Fitting a nanobody to an acidic helical surface

A surface that mixes carboxylates with nonpolar side chains poses a double problem: a binder must cover the greasy parts closely without stranding the charges away from water. This site, on a DjlA co-chaperone N-terminal domain-containing protein from Phyllobacteriaceae, was such a surface. Its mostly helical face carried E20, E24, D25, D73 and E81 alongside P26, A30, Y74, Y78 and V90. Every structure and binding effect described here was predicted by computer, not measured.

Target sequence: MPQGLINKLMSVFNGQTAVERVAEDPVLTAELLLLFRMILADGEISEAELDTLRRICKESFGIDEADLDDVVDYLRTYGYETTIAQSLAVFRRLDHDRKQLLARNMVAIAKADRALGKQEVQLLARALKLLEIEPSEILSTPR

Starting nanobody: QVQLVESGGGLVQPGRSLRLSCAASGYPLGILKMAWYRQAPGKQRELVASIITEKSIKYADSVKGRFTISRDNGKNTVYLQMNSLKPEDTAVYYCNVGSDEYWGQGTQVTVSS

Backbone model:
Amino acid sequence: MPQGLINKLMSVFNGQTAVERVAEDPVLTAELLLLFRMILADGEISEAELDTLRRICKESFGIDEADLDDVVDYLRTYGYETTIAQSLAVFRRLDHDRKQLLARNMVAIAKADRALGKQEVQLLARALKLLEIEPSEILSTPR
Amino acid sequence: QVQLVESGGGLVQPGRSLRLSCAASGYPLGILKMAWYRQAPGKQRELVASIITEKSIKYADSVKGRFTISRDNGKNTVYLQMNSLKPEDTAVYYCNVGSDEYWGQGTQVTVSS
Repeated sequence: MPQGLINKLMSVFNGQTAVERVAEDPVLTAELLLLFRMILADGEISEAELDTLRRICKESFGIDEADLDDVVDYLRTYGYETTIAQSLAVFRRLDHDRKQLLARNMVAIAKADRALGKQEVQLLARALKLLEIEPSEILSTPR
Repeated sequence: QVQLVESGGGLVQPGRSLRLSCAASGYPLGILKMAWYRQAPGKQRELVASIITEKSIKYADSVKGRFTISRDNGKNTVYLQMNSLKPEDTAVYYCNVGSDEYWGQGTQVTVSS
């Protein structure tokens, strides 16, 4: 995505770390917290979900794998008190395309392994409802 | 909806101290970069201090050694301790979160005899 690449280029010119870039961006922080909660939703971390998170971070947010451990440690340490509702509220004022992007990233995490967890489905359903997104807007259509 | 309310400004004599507070509501702000900016009349707004973690703090050169930024995540509040105040510290001080995203209304600090 062009925005993720542009953000990465600007951070290199400014000498920013990935953690600094995340901490300055409430939308990026809220999205990363939501994606992290998807991975932890059923209490087990799958390698497939982590690989999907790495891809999303690199392609959408310009966060390379080398920086991701620092970002994850930051989110674990300081994201404890942020609720799902608070993170989703950050997205309410954004345009519909940005809400759809969040929902697609959440679906990508949920589909990363073969086991679709109950709590992942509940989190995704809650997000779609609060963001006023119909599932048909963001899901691949089986016939 | 994040709302930021600054307090603790006032009129003080040179060499004295003030402690500014910025209380946030609507979002727990311990995961975001918090910053203090100031703007004197006729000047551009300038960064005074920023904090991401206790190990990631930045200060403007003009305040290093005199000002200390800190945060209390339990109170959702960031502080600026301003010691050894000088007349050139006179400005409106603004609390900021998320670079350009959220700003308080400001609190006046005046350092004068």

Numbering runs sequentially along each chain, without an antibody scheme. Each round was compared with the reference, the best design up to that point.

Round 1. The binder's CDR1 received Y27T and L32F. Y27 had rested against target T82, Q86 and V90, and L32 against target P26 and T29. The predicted effect was strongly negative, and the starting design remained the reference. No reliable bound structure emerged. Threonine may have covered too little surface, or phenylalanine may have been too bulky.

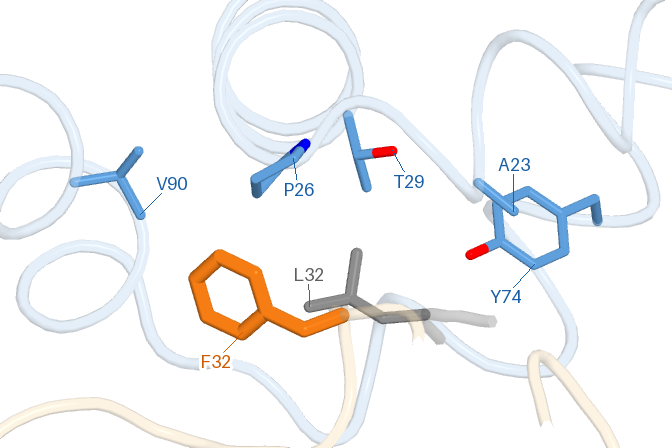
L32F near target P26, T29 and Y74, with the old side chain gray, the new one orange and target residues blue. Here and below, any dashes link polar atoms that lie close in one sampled model; only those that persist from model to model count as bonds in the text.

Round 2. The same binder positions, with the same contacts at stake, took Y27R and L32V. This pair came out far behind in the prediction and could not be placed with confidence. Valine is shorter than leucine and arginine lacks tyrosine's ring, so either could have loosened the nonpolar fit.

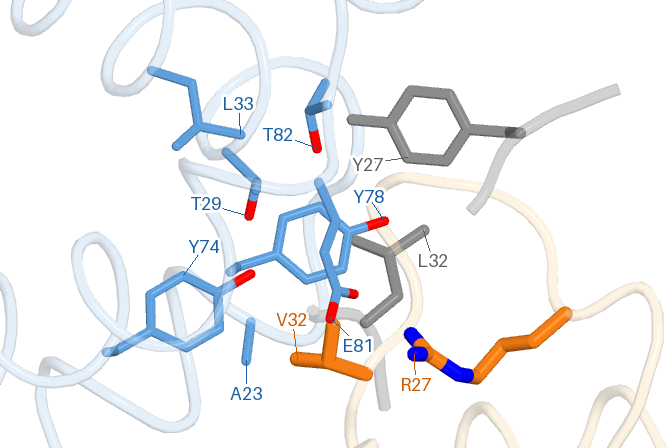
L32V and Y27R, with target residues including T29, Y74, Y78 and T82.

Round 3. G30H in CDR1 was paired with S56P in CDR2. G30 had only grazed target Y74 and Y78, and S56 target E20. The modelled interaction got weaker. H30 hydrogen-bonded to target E81 and the backbone of Y78, but P56 made no lasting contact, and binder I31 lost target L75. The new bonds may not have repaid the cost of constraining the loops.

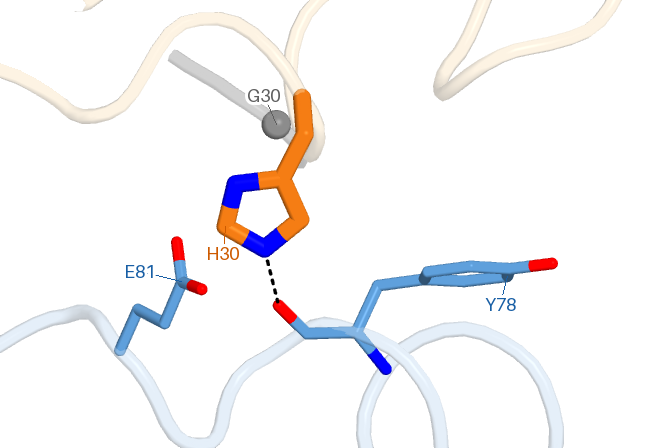
G30H beside target Y78 and E81.

Round 4. CDR3 received S99K and Y102E. S99 had brushed target E24, while Y102 had lain against target P26. The pair was predicted to stabilize the complex greatly and became the reference. K99 leaned on E24, and E102 had no persistent partner. The binder also shifted: its L29 reached target P26, and its P28 traded target T82 for A89 and V90, while binder Y27 lost V90 and I31 lost L75. A positive charge beside the acidic E24 and D25 plausibly helped, though removing the tyrosine may also have allowed the new seating.

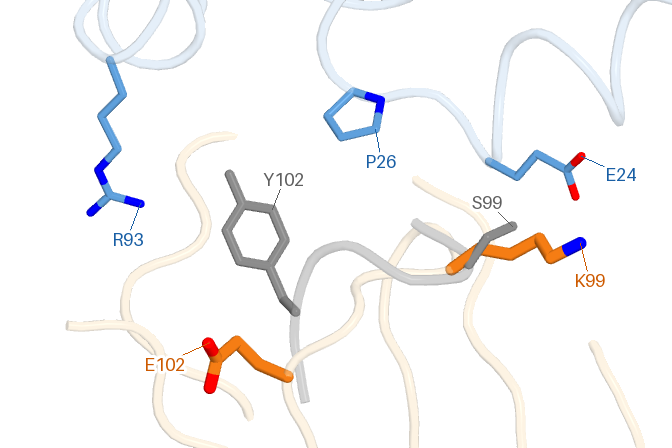
S99K and Y102E, with target E24, P26 and R93.

Round 5. K99S and D100P were tried in CDR3. K99 had touched target E24, whereas D100 had no regular partner. The changes were predicted to be very damaging, leaving no trustworthy pose. Losing the positive charge could explain this, as could a proline distorting the loop.

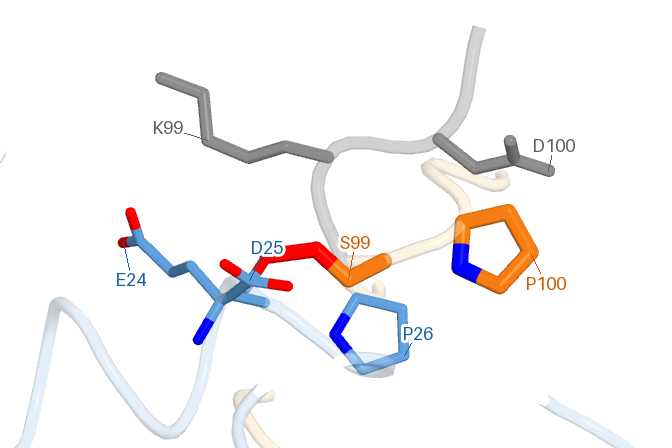
K99S and D100P near target E24, D25 and P26.

Round 6. CDR2 received K55R and S56N, at positions that had no stable contact in the reference. The predicted effect was positive, and this design became the reference, retaining K99 and E102. R55 formed a salt bridge with target D73, and N56 skimmed target V19. Binder I52 gained a backbone hydrogen bond to target Y78, T53 reached T77, and K58 settled against E20, although binder P28 lost A89 and I31 lost G79. Arginine's long reach and broad charged tip probably suited D73, but its share could not be separated from asparagine's.

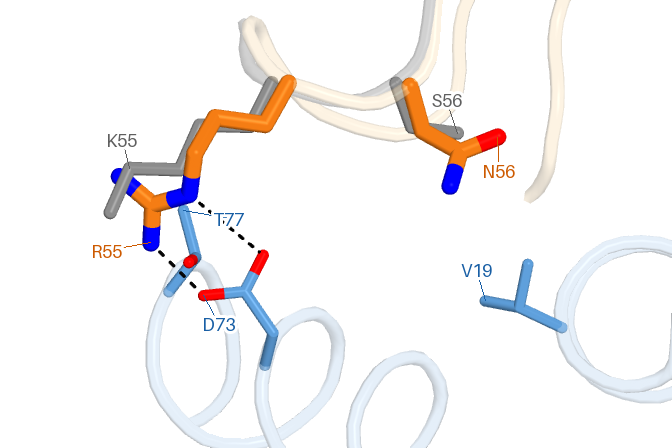
K55R and S56N with target V19, D73 and T77, the old binder overlaid on the new pose.

Round 7. L29H in CDR1 came with G98R in CDR3. Binder L29 now nestled among target P26, T29, A30 and V90, while G98 lightly met target A23 and E24. The modelled interaction got much weaker, with no dependable pose. Histidine may have been too polar for that patch, or arginine too large for the glycine's place.

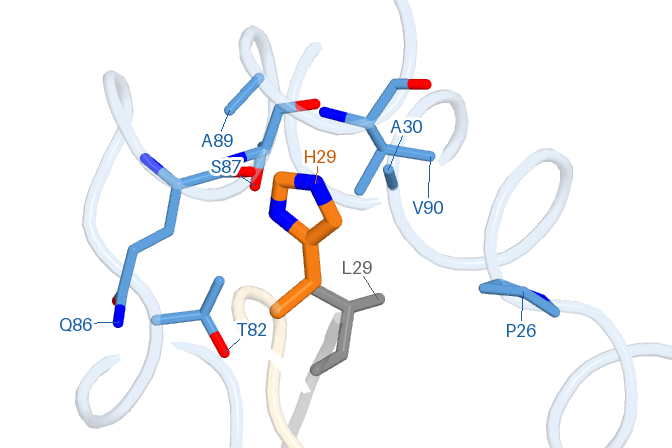
L29H near target P26, A30 and V90, the variant overlaid on the earlier design's pose.

Round 8. L29Y and G98N replaced the same patch-filling leucine and lightly engaged glycine. They were predicted to destabilize the complex severely, and the binder's position was uncertain. Tyrosine's rigid ring may have fitted poorly, or CDR3 may have needed glycine's flexibility.

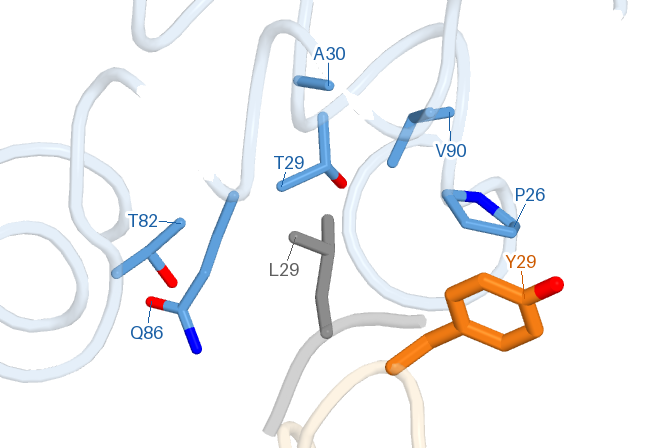
L29Y among target P26, T29, A30 and V90.

Round 9. L29I was combined with N56F, altering the binder's contact with the P26 patch and its faint touch on target V19. The variant came out far behind in the prediction. Neither new side chain kept a contact. The pose moved, returning binder Y27 to target T82, Q86 and V90, while CDR2 lost contacts with V19 and T77 and its hydrogen bond to Y78. Isoleucine is as nonpolar as leucine, so any fault at 29 probably lay in shape.

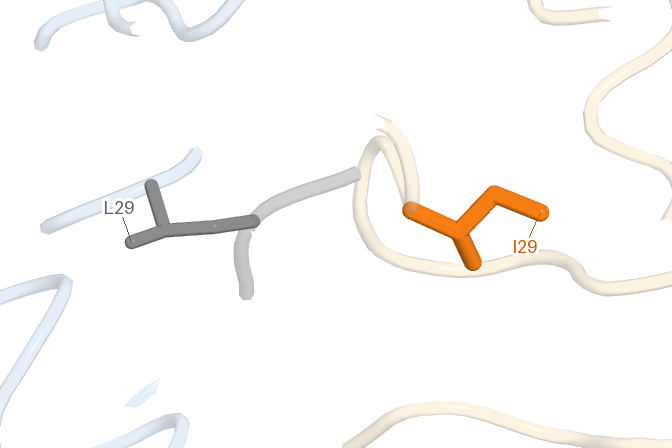
L29I with the old binder overlaid on the new pose and no target residue near enough to draw.

Round 10. L29F was paired with K99S. Binder L29 had covered the P26 patch, and in this reference K99 had a backbone hydrogen bond to target E24 and a salt bridge to D25. The predicted effect was heavily negative. F29 held no contact, and S99 still hydrogen-bonded to E24 but could not form the salt bridge. The binder shifted, shedding the same CDR2 contacts as in round 9, which suggested that the two loops depended on a shared seating.

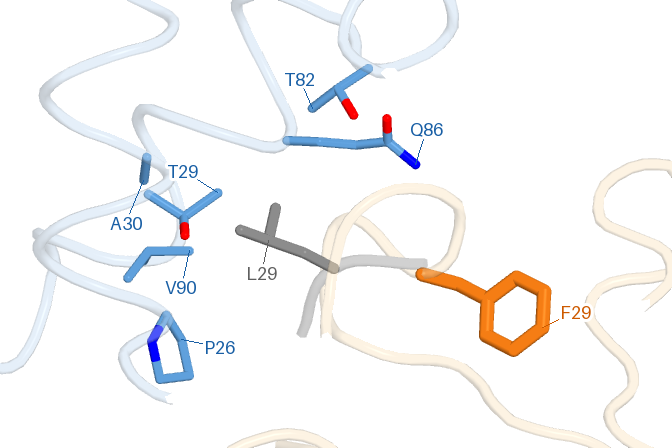
L29F with target P26, T29, A30 and V90.

Round 11. The changes were P28A in CDR1 and T53L in CDR2. P28 had touched target P26, and T53 had sat against target Y74, T77 and Y78. The pair was predicted to be highly damaging. L53 kept those partners and binder K99 gained a salt bridge to target E24, but A28 disengaged. Binder I52 lost V19 and its bond to Y78, and K58 lay less closely against E20. The larger leucine may have nudged CDR2 outward, or CDR1 may have missed proline's stiffness.

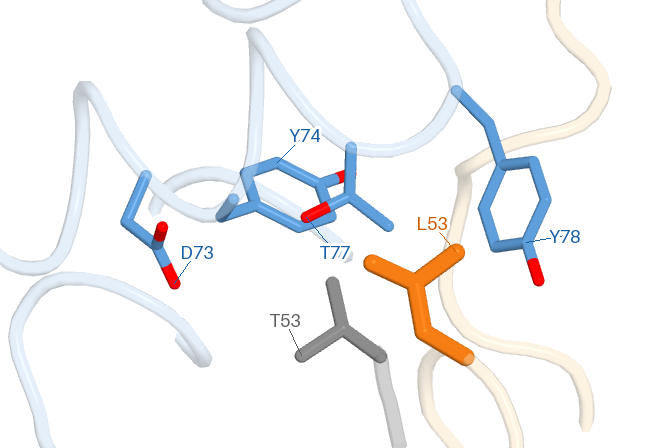
T53L against target D73, Y74, T77 and Y78.

Round 12. L32Y accompanied I52T. Binder L32 had met target P26 and T29, while I52 had spanned target V19, E20, A23 and Y74 and bonded through its backbone to Y78. The modelled interaction got far weaker, and no credible pose remained. Both changes put hydroxyl groups where hydrocarbon had been, probably a poor exchange.

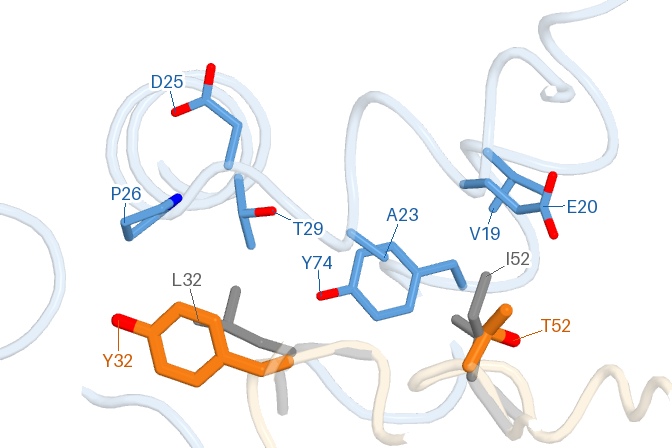
L32Y and I52T near target V19, A23, P26 and Y74, the variant overlaid on the earlier design's pose.

Round 13. L32K and G98I altered the binder's contact with target P26 and T29 and its light approach to A23 and E24. They were predicted to destabilize the complex markedly. K32 lay instead against target A23, Y74 and Y78, and I98 only grazed E24. Binder L29 and I31 both lost target T29, and I31 lost its hydrogen bond to Y74. The lysine found no salt bridge and may have unsettled CDR1.

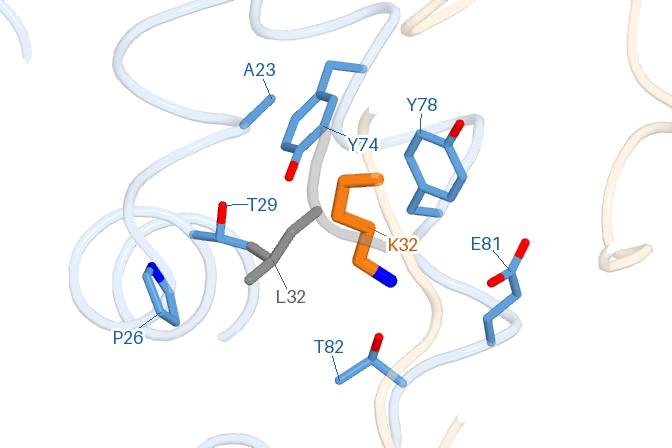
L32K with target A23, P26, T29, Y74 and Y78.

Round 14. I31T came with G98P. Binder I31 had fitted against target T29, Y74 and Y78, with a backbone hydrogen bond to Y74, and G98 had sat at the edge of A23 and E24. The design fell far behind in the prediction and had no convincing pose. Threonine offered the tyrosines less nonpolar surface, and proline may have bent CDR3.

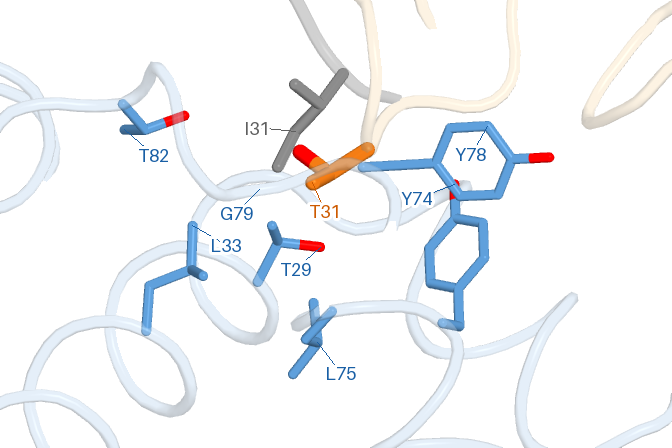
I31T among target T29, L33, Y74 and Y78.

Round 15. L32M and K99S replaced the binder leucine beside target P26 and T29 and the lysine bridging to D25. The predicted effect was sharply negative. M32 kept leucine's partners and added target A23, E24 and D25, while S99 kept only the backbone bond to E24. The lost salt bridge was a plausible cause, though methionine could not be cleared.

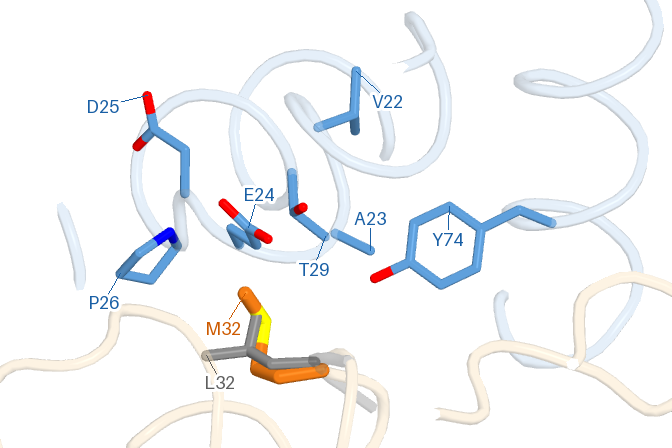
L32M with target A23, E24, D25, P26 and T29.

Round 16. L29Q and G98Y revisited the binder leucine on the P26 patch and the glycine near target A23 and E24. The modelled interaction weakened greatly, and no pose could be trusted. An amide on a largely nonpolar patch and a ring in glycine's place were both likely liabilities.

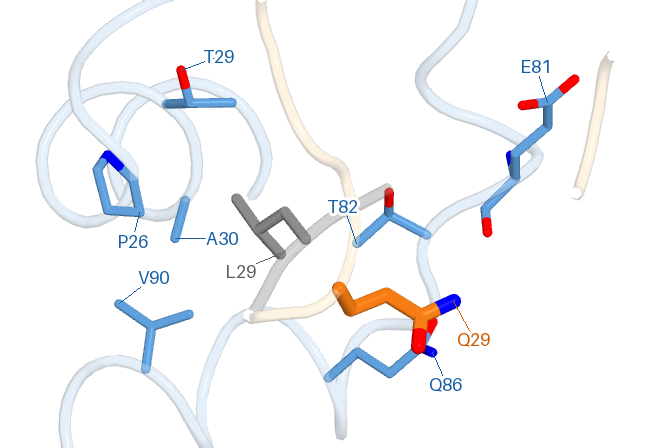
L29Q near target P26, T29, A30 and V90, the variant overlaid on the earlier design's pose.

Round 17. CDR2 received T53D and N56D. T53 had contacted target Y74, T77 and Y78, and N56 had brushed V19. The pair was predicted to be severely damaging, with no well-defined complex. The added carboxylates were probably repelled by target E20 and D73.

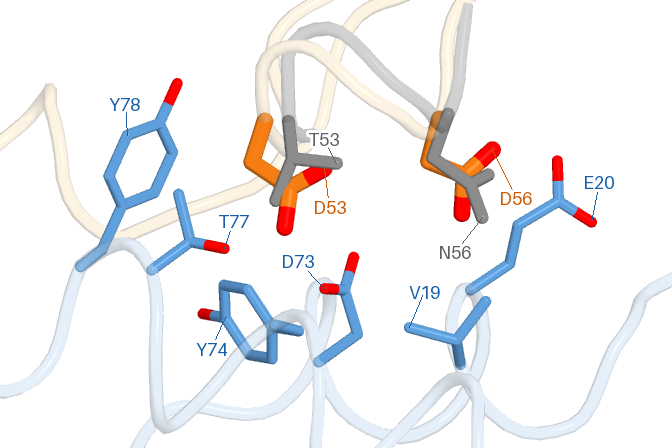
T53D and N56D near target E20, D73, Y74 and Y78, the variant overlaid on the earlier design's pose.

Round 18. CDR1 received P28K and K33R. P28 had touched target P26, while K33 had a backbone hydrogen bond to target A23 and a salt bridge to E24. The changes were predicted to be tolerated, with no clear gain, so the reference stood. K28 reached target V90, and R33 held A23 but lost E24. Binder framework residue R71 also left target Y78. Gains and losses may have roughly cancelled.

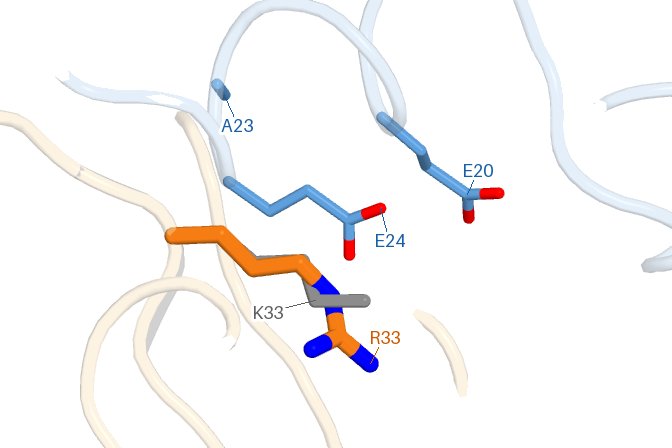
K33R beside target E20, A23 and E24.

The best design was that of round 6, which carried K55R, S56N, S99K and Y102E. It came out far ahead of the start in the prediction, with a confidently modelled interface.

Final nanobody: QVQLVESGGGLVQPGRSLRLSCAASGYPLGILKMAWYRQAPGKQRELVASIITERNIKYADSVKGRFTISRDNGKNTVYLQMNSLKPEDTAVYYCNVGKDEEWGQGTQVTVSS

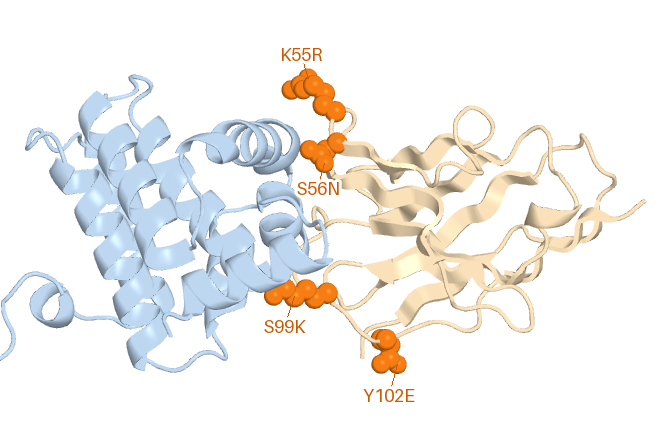
The final complex, with the target pale blue, the binder pale orange and the side chains that differ from the start as orange spheres.

The predictions favored a close nonpolar fit bordered by positive charges, though paired changes left each residue's contribution an inference. At the center, they favored binder leucines at 29 and 32 over the target patch around P26 and T29, isoleucines at 31 and 52 against target Y74, and a small threonine at 53 beside target T77 and Y78. Framework R71 and N73 also met Y78. Around the edge, they favored binder K33 for target E24, R55 for D73, K58 for E20 and K99 for D25, although R33 was tolerated alongside K28.

They disfavored every variant that replaced binder L29, L32 or G98, even with similar chemistry, or that returned K99 to serine. Polar replacements at 31 and 52, acids at 53 and 56, and new prolines in the loops also appeared only in designs predicted to bind more weakly. Extra contacts from a new side chain were no guarantee of a predicted gain, particularly when established contacts were lost elsewhere.